# Nanobody substitutions against a ToxN/AbiQ family toxin

The target is a ToxN/AbiQ family toxin from a type III toxin-antitoxin system of Fusobacteriales.

Target sequence: MKLYEVDESYINYLKLFDNRVLNYSGENYTKTRKYIGVLLKVNNCDYLAPLSSPNKKSDYTNGKIRKSNNFIIRIIDKQRNILLGTIKISNMIAIFDKTVIKYYDIHKETDEGYKKLILKELRFIYANKEKIKKTAIKLYNQKIHNMSMDYIKHTIDFLLLEEKAKLYKK

Starting nanobody, numbered sequentially along the chain: DVQLQESGGGLVQAGGSLRLSCAASGSVNSMEVMGWWRQAPGKEREFVARIKRDGEILLADSVKGRFTISIDSAENTLALQMNRLKPEDTAVYYCFAFLGRMYWGQGTQVTVSS

This is the structural model for those sequences.
């Protein structure tokens, strides 16, 4: 699995239809970082699942890192028992036109602290690629079948956005 | 095809207000989404606000608390009320609508002097 940046115009286009699409900035690792995520195959569609920074309110219970679940994969540095970031499966977006994404080349990253963080996250992602895929497929199927779990209400409308993504003109 | 025409742009001092209007050739209530984008000189287009058919509103963080988007069904227009304007709000403002595809207006210039 590789990391990709996404065009801000595409993110803002999708937000026209579903406000659960994450902001291009402000919810990433820093306020100014671009939308970066993992490219996945879900039922023959390409999806980009965004990476996000730890949230002290939602990712912890009584100081302990909460477990990964059906809509979020928590990237943990097991050696230090710290949360590095999350893969927000519930906010993954469809990619039909590959020109809206650009490979994120870690070797060109100039912020050394951010580079170290992303290298650790990449190692986790490579080691857990099947779990990430299975989680994405399961959530997708739960959402399109309109299941009643509370996290489904906060999950992107995948079918709607697939439809809108096919209509996107760069 | 939907045709969109903006009006209400102009020159205003910082702290002032302007109201933009967008007239549509089709019913504004039939559009799936309507809204506003802006483009400052030398910058990419920036999302400002949109309103969905069901009334759901989304505003860019940079304009929350200052701008209000609304539909005037009687006039068949989309409006953008812009208060407490800053020099950073200077841009060409474009009306857009989505009905099967994106439609854009020609744009109206807003200039905020310090």
């Amino acid at each position: 699995m590789k990391l990709y940046e996404v065009d801000e115009s595409y993110i803002n286009y999708l937000k026209l239809f579903d406000n659960r699409v994450l902001n291009y900035s402000g919810e990433n690792y820093t306020k100014t970082r671009k939308y970066i995520g993992v490219l996945l195959k879900v039922n023959n569609c390409d999806y980009l699942a965004p990476l996000s920074s730890p949230n002290k309110k939602s990712d912890y219970t009584n100081g302990k890192i909460r477990k990964s679940n059906n809509f979020i994969i928590r990237i943990i540095d097991k050696q230090r028992n710290i949360l590095l970031g999350t893969i927000k499966i519930s906010n993954m977006i469809a990619i039909f036109d590959k020109t809206v994404i650009k490979y994120y080349d870690i070797h060109k990253e100039t912020d050394e602290g951010y580079k170290k963080l992303i290298l650790k996250e990449l190692r986790f992602i490579y080691a857990n690629k099947e779990k990430i895929k299975k989680t994405a497929i399961k959530l997708y199927n739960q959402k399109i079948h309109n299941m009643s779990m509370d996290y489904i209400k906060h999950t992107i409308d995948f079918l709607l956005l697939e439809e809108k993504a096919k209509l996107y003109k760069k | 095809d939907v045709q969109l025409q903006e009006s209400g742009g102009g020159l205003v001092q910082a702290g002032g207000s302007l109201r933009l209007s967008c007239a549509a050739s089709g019913s504004v209530n039939s559009m799936e989404v309507m809204g506003w984008w802006r483009q400052a000189p030398g910058k990419e287009r920036e999302f400002v606000a949109r309103i969905k058919r069901d009334g759901e509103i989304l505003l860019a963080d940079s304009v929350k608390g200052r701008f209000t988007i609304s539909i005037d069904s009687a006039e068949n227009t989309l409006a953008l009320q812009m208060n407490r304007l800053k020099p950073e709000d200077t841009a060409v403002y474009y009306c857009f609508a989505f009905l099967g595809r994106m439609y854009w207006g020609q744009g109206t210039q807003v200039t905020v002097s310090s």

All structures and binding effects described here are computed predictions rather than measurements.

1. Q: Binder V33 rests against target F17, L58 against target K15, and F96 against target L16. What do V33T, L58V and F96H do together? A: Predicted affinity is far lower than for the starting design, and no reliable binding pose emerges. Two hydrophobic contact residues become more polar and another shortens, which probably suits this nonpolar patch poorly.

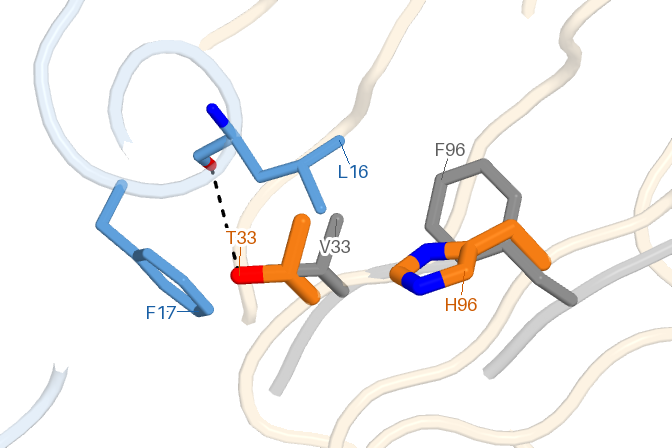
V33T and F96H beside target L16 and F17, with old side chains gray, new ones orange and target residues blue. Here and below, any dashes link polar atoms that lie close in one sampled model; the text follows the consensus of the predictions, so the two can differ.

2. Q: Binder V33 and L58 touch target F17 and K15, respectively, while binder G100 grazes target L167. How does a design with V33L, L58N and G100A fare? A: It is expected to be a much weaker binder, and its placement is uncertain. Leucine may crowd target F17, or asparagine may give up nonpolar contact with target K15.

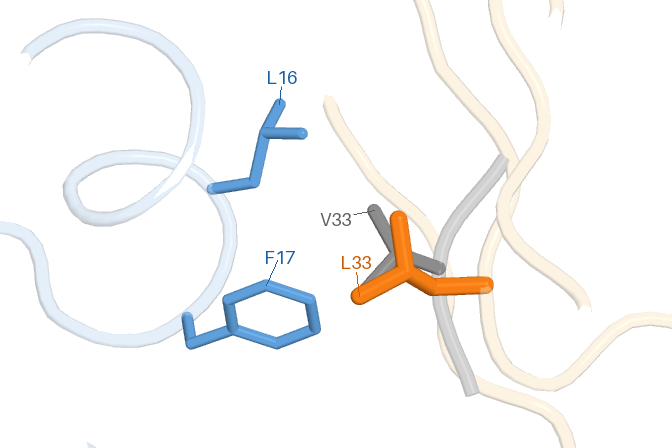
V33L near target L16 and F17.

3. Q: Suppose L58N comes with G100R instead, again replacing the leucine on target K15 and the glycine near target L167. What follows? A: The modelled interaction gets much weaker, with no dependable pose. The recurring L58N is a suspect, since leucine suits the hydrocarbon stem of a lysine, but the bulky, charged arginine could also be responsible.

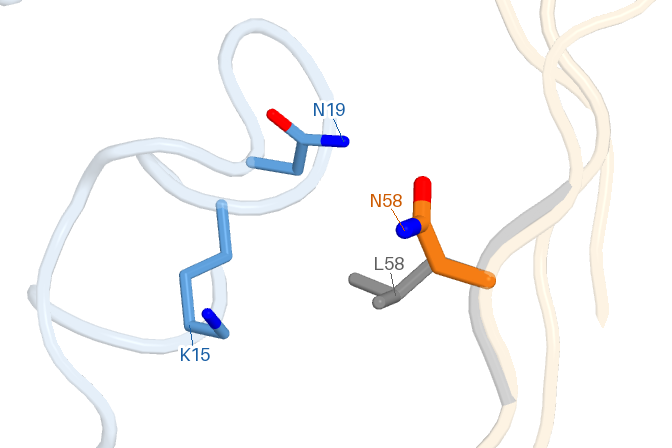
L58N overlaid on the earlier pose, with target K15 and N19.

4. Q: Binder E32 forms a salt bridge with target K164, and binder E56 hydrogen-bonds to target N19. Binder R50 bonds to the backbone of target K15 and L16 and leans on the latter. What comes of E32K, R50K and E56L? A: The design is predicted to bind far more weakly. Its contacts are unresolved, but E32K would put like charges together, and a leucine side chain cannot hydrogen-bond to target N19.

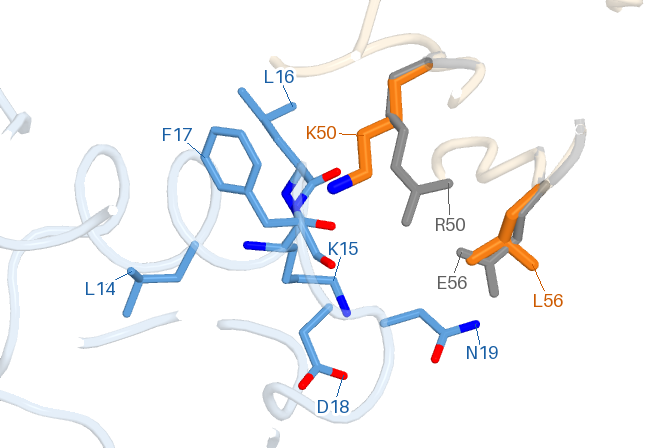
R50K and E56L overlaid on the earlier pose, along target L14 through N19.

5. Q: Binder M102 lies against target Y13 and L16, E56 bonds to target N19, and L58 touches target K15. What happens with E56D, L58N and M102E? A: Predicted affinity is much lower, and the nanobody cannot be placed reliably. Burying a carboxylate where methionine meets aromatic and aliphatic side chains is plausibly costly, though the other substitutions may contribute.

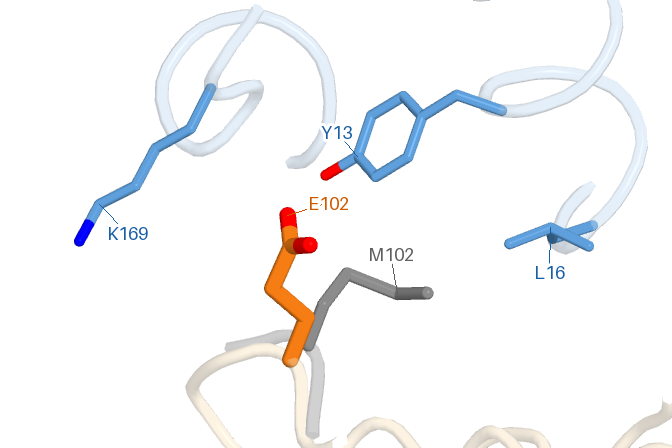
M102E overlaid on the earlier pose, with target Y13, L16 and K169.

6. Q: Binder R50 and F96 both contact target L16, and binder G100 just reaches target L167. What is the effect of R50M, F96V and G100L? A: A far weaker binder is expected, with no trustworthy structure to explain why. One possibility is that valine cannot fill the space the phenyl ring occupies in the starting pose.

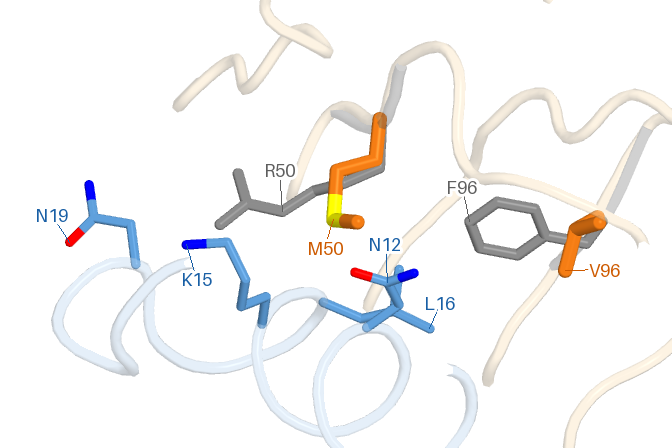
R50M and F96V overlaid on the earlier pose, with target N12, K15, L16 and N19.

7. Q: Binder R50 hydrogen-bonds to the target backbone at K15 and L16, and binder E56 to target N19. What if they become nonpolar through R50L and E56A? A: The modelled interaction gets far weaker, and the pose is unsettled. Neither new side chain can make those bonds, and presumably nothing in this design compensates.

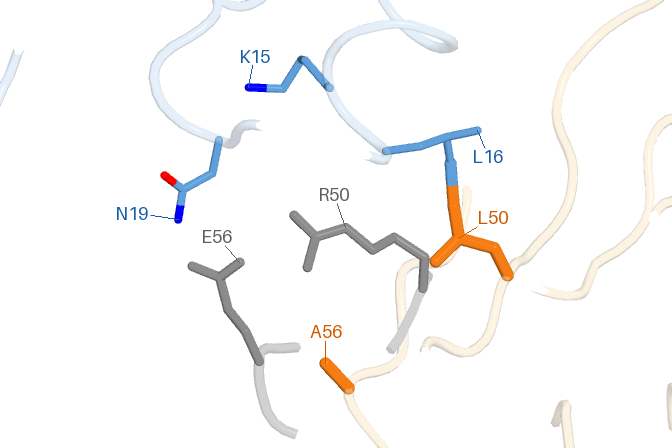
R50L and E56A near target K15, L16 and N19.

8. Q: Binder E32 pairs with target K164, while binder K52 hydrogen-bonds to the backbone of target F17. Where do E32Q and K52F lead? A: They lead to much lower predicted affinity and no clear docking arrangement. Glutamine keeps glutamate's shape but lacks the charge for a salt bridge, and a rigid ring may fit poorly where the flexible lysine sits.

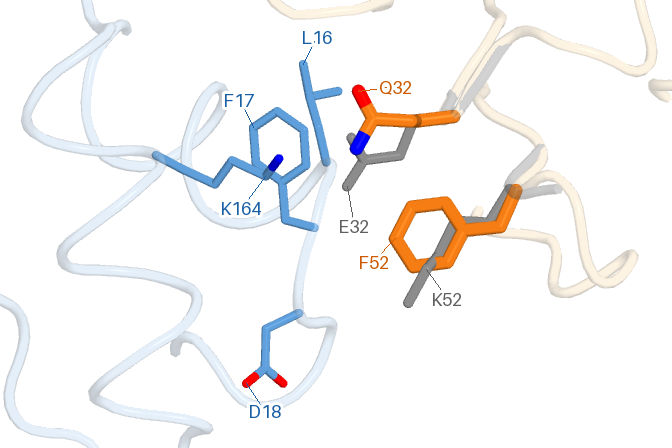
K52F and E32Q overlaid on the earlier pose, with target L16, F17, D18 and K164.

9. Q: Binder V33 touches target F17, R50 bonds to the target backbone at K15 and L16, and E56 bonds to target N19. How do V33M, R50L and E56Y perform? A: This nanobody is predicted to bind much more weakly, and its contacts cannot be assigned. The larger methionine and tyrosine may crowd the surface just as the original polar contacts are disturbed.

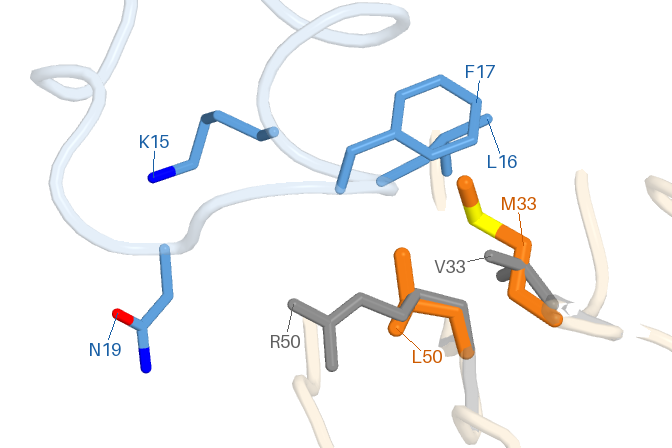
R50L and V33M overlaid on the earlier pose, with target K15, L16, F17 and N19.

10. Q: Target K164 meets both the charge of binder E32 and the ring of binder F98, which also touches target F17. What do E32W and F98K bring? A: Predicted affinity is far lower, without a credible pose. A likely reason is that target K164 loses its acidic partner and faces another lysine in place of a hydrophobic ring.

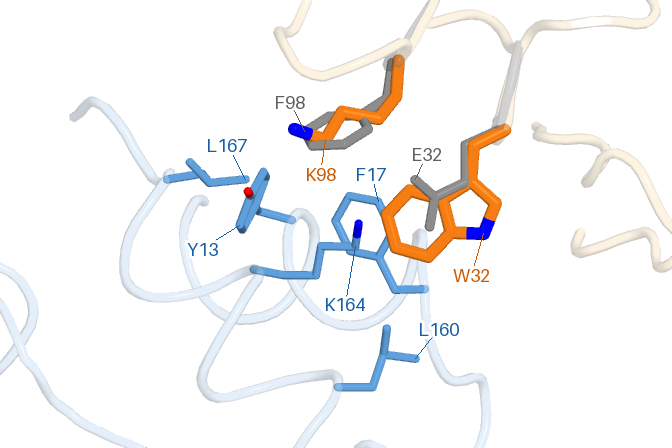
F98K and E32W overlaid on the earlier pose, with target residues including F17 and K164.

11. Q: Binder R50 and K52 bond to the target backbone from K15 to F17, and binder F98 sits against target F17 and K164. What about R50M, K52I and F98W? A: The design is expected to be a much weaker binder, with its position undetermined. Tryptophan may be too large, or the other new side chains may occupy space without replacing the lost bonds.

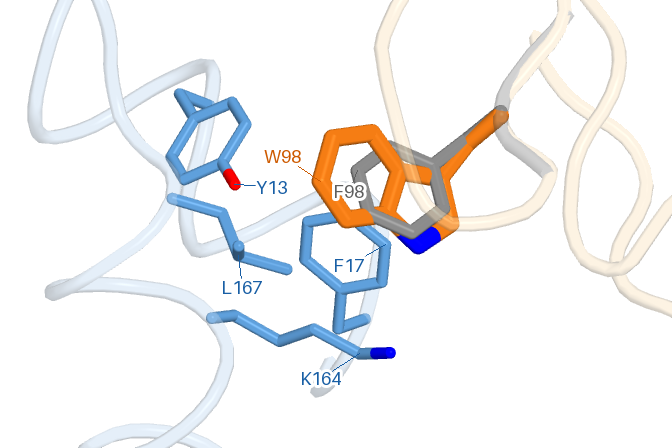
F98W overlaid on the earlier pose, with target Y13, F17, K164 and L167.

12. Q: Binder M31 has no consistent contact with the target, E56 bonds to target N19, and G100 brushes target L167. What results from M31L, E56D and G100N? A: The modelled interaction gets weaker, though less drastically than in the preceding designs, so the starting nanobody remains the best design so far. No firm pose is available, but the shorter aspartate may reach target N19 less easily.

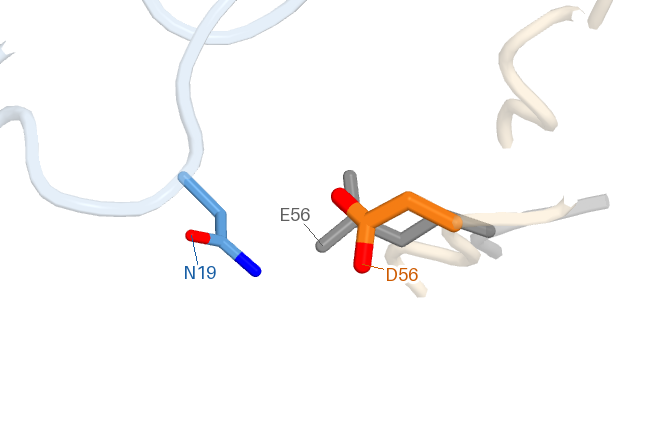
E56D beside target N19.

13. Q: Binder R50 bonds to the backbone of target K15 and L16, F98 rests on target F17 and K164, and G100 skims target L167. How do R50G, F98I and G100I turn out? A: Predicted affinity is far higher, and all three substitutions carry forward in the best design so far. The pose shifts. Binder I98 lies against target Y13 and F17, while binder G50 and I100 only graze target L16 and L167, respectively. Binder E32 gains contact with target F17, V33 gains target L16, and W37 trades target N12 for Y168. Binder K52 loses its backbone bond, and binder E44 no longer sits near the like charge of target E8. Removing the long arginine may let the surfaces settle together differently, but no single substitution can be credited.

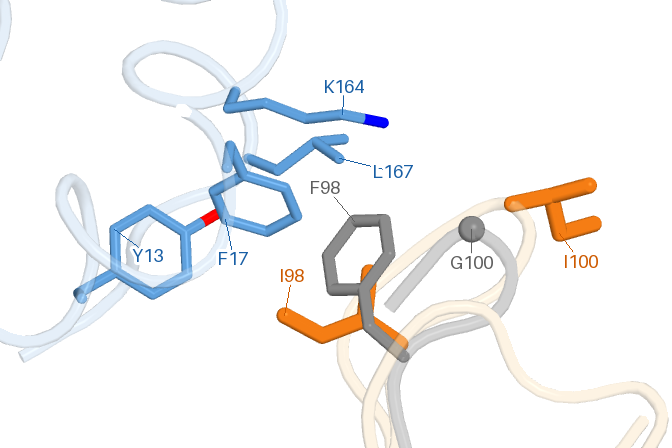
F98I and G100I among target Y13, F17, K164 and L167.

14. Q: In this new background, binder G50 lightly touches target L16 and binder K52 lies against it. What do G50I and K52L do? A: The design is predicted to bind far more weakly than the best design so far and has no reliable pose. A branched side chain at position 50 may obstruct the shifted arrangement, although K52L could share the blame.

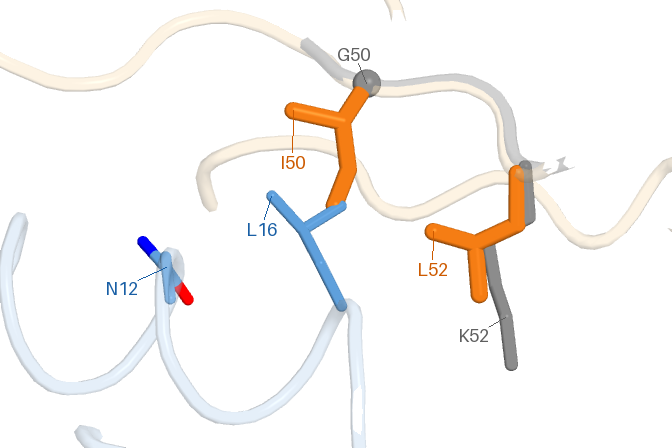
K52L and G50I overlaid on the earlier pose, with target N12 and L16.

15. Q: Target L16 also contacts binder F96, besides brushing binder G50. What is the outcome of G50S with F96K? A: The modelled interaction gets much weaker, and the geometry is uncertain. Lysine would bring a charge into a hydrophobic contact, and even serine may take up room that glycine leaves free.

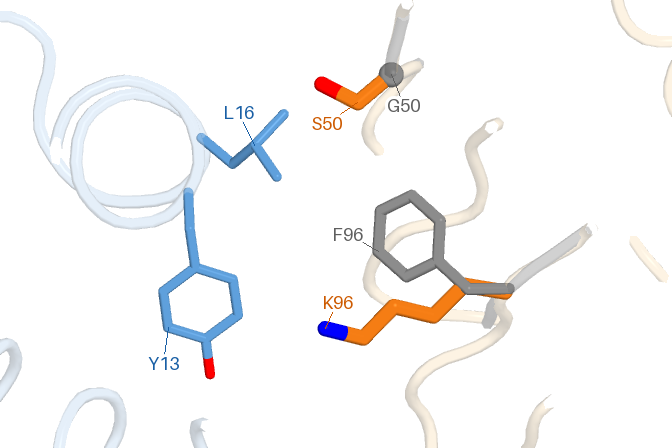
F96K and G50S overlaid on the earlier pose, with target Y13 and L16.

16. Q: Binder K52 rests on target L16, and binder I98 on target Y13 and F17. What happens when K52S accompanies the reversion I98F? A: The nanobody is predicted to bind much more tightly and becomes the best design so far, keeping both substitutions. Binder S52 still touches target L16, and binder F98 spans target F17, K164 and L167. Binder R53 gains a backbone-to-backbone hydrogen bond with target L16 and contact with target F17, while binder D61 gains a backbone hydrogen bond with target E8. Binder L58 loses contact with target N12, and F96 with target L16. The small serine may let its loop approach more closely while the ring covers more surface, but their effects are not separated.

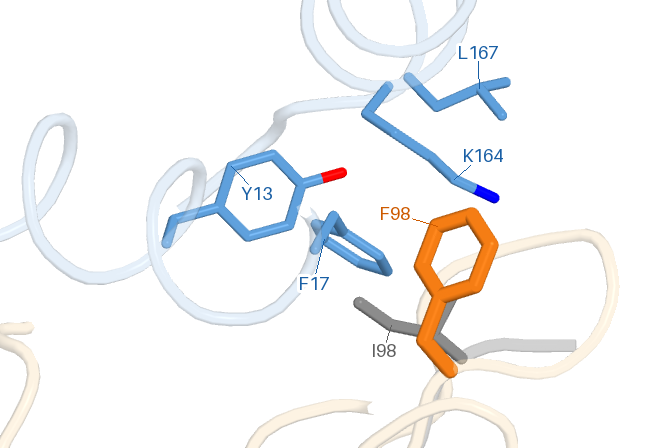
I98F among target Y13, F17, K164 and L167.

17. Q: Binder V33 now contacts target L16 and F17, and binder F98 meets target F17, K164 and L167. How does a design with V33Y and F98W compare? A: It is expected to be a far weaker binder, and neither substitution is kept. With no dependable pose, crowding by the larger rings around target F17 is only an inference.

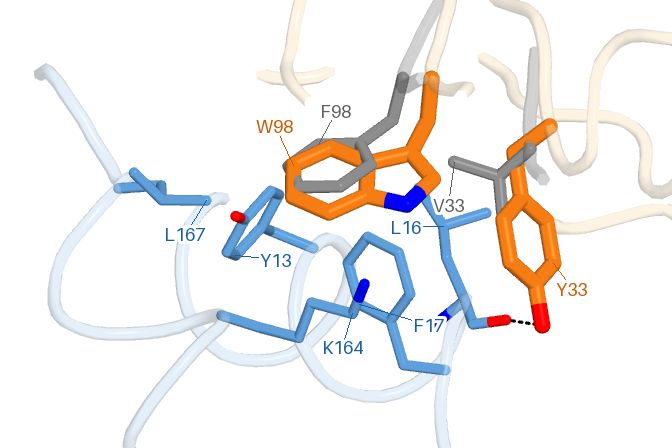
F98W and V33Y near target Y13, L16, F17, K164 and L167.

The best design overall is design 16, which carries R50G, K52S and G100I and has far higher predicted affinity than the starting nanobody.

Final sequence: DVQLQESGGGLVQAGGSLRLSCAASGSVNSMEVMGWWRQAPGKEREFVAGISRDGEILLADSVKGRFTISIDSAENTLALQMNRLKPEDTAVYYCFAFLIRMYWGQGTQVTVSS

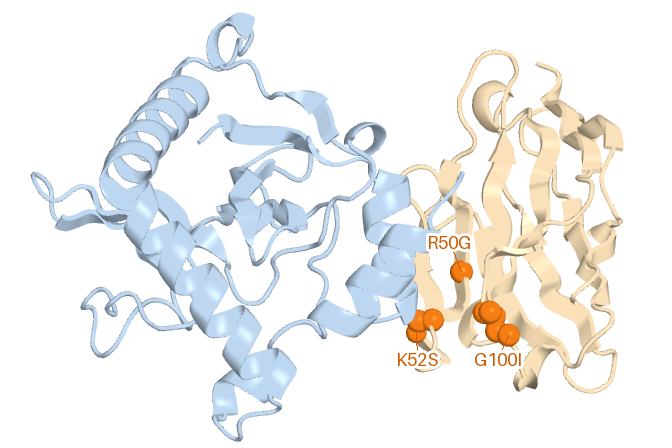
The final complex, with the target pale blue, the binder pale orange and side chains that differ from the start as orange spheres.

The predictions favor a binder that covers target Y13, L16 and F17 with hydrophobic side chains of fitting size. In the confidently modelled final complex, binder V33, F47, L58, F96, F98 and M102 do this, along with framework W37, which also reaches target S9 and Y168. Around that patch, acidic binder E32 and E44 form salt bridges with target K164 and K170, respectively, and the backbone of binder R53 bonds to that of target L16. The framework residues and R53 are never varied, so their roles rest on the modelled structure alone.

The favored combination has small residues in CDR2, glycine at binder position 50 and serine at 52, together with phenylalanine at 98 and isoleucine at 100. The predictions disfavor designs with charges at binder positions 96, 98 or 102, loss of the acid at 32, larger residues at 33, bulky hydrophobics at 50 or 52, replacements for E56, asparagine or valine at 58, or tryptophan at 98. Because every design changes several residues at once, these preferences are firmer for the combinations than for any one substitution.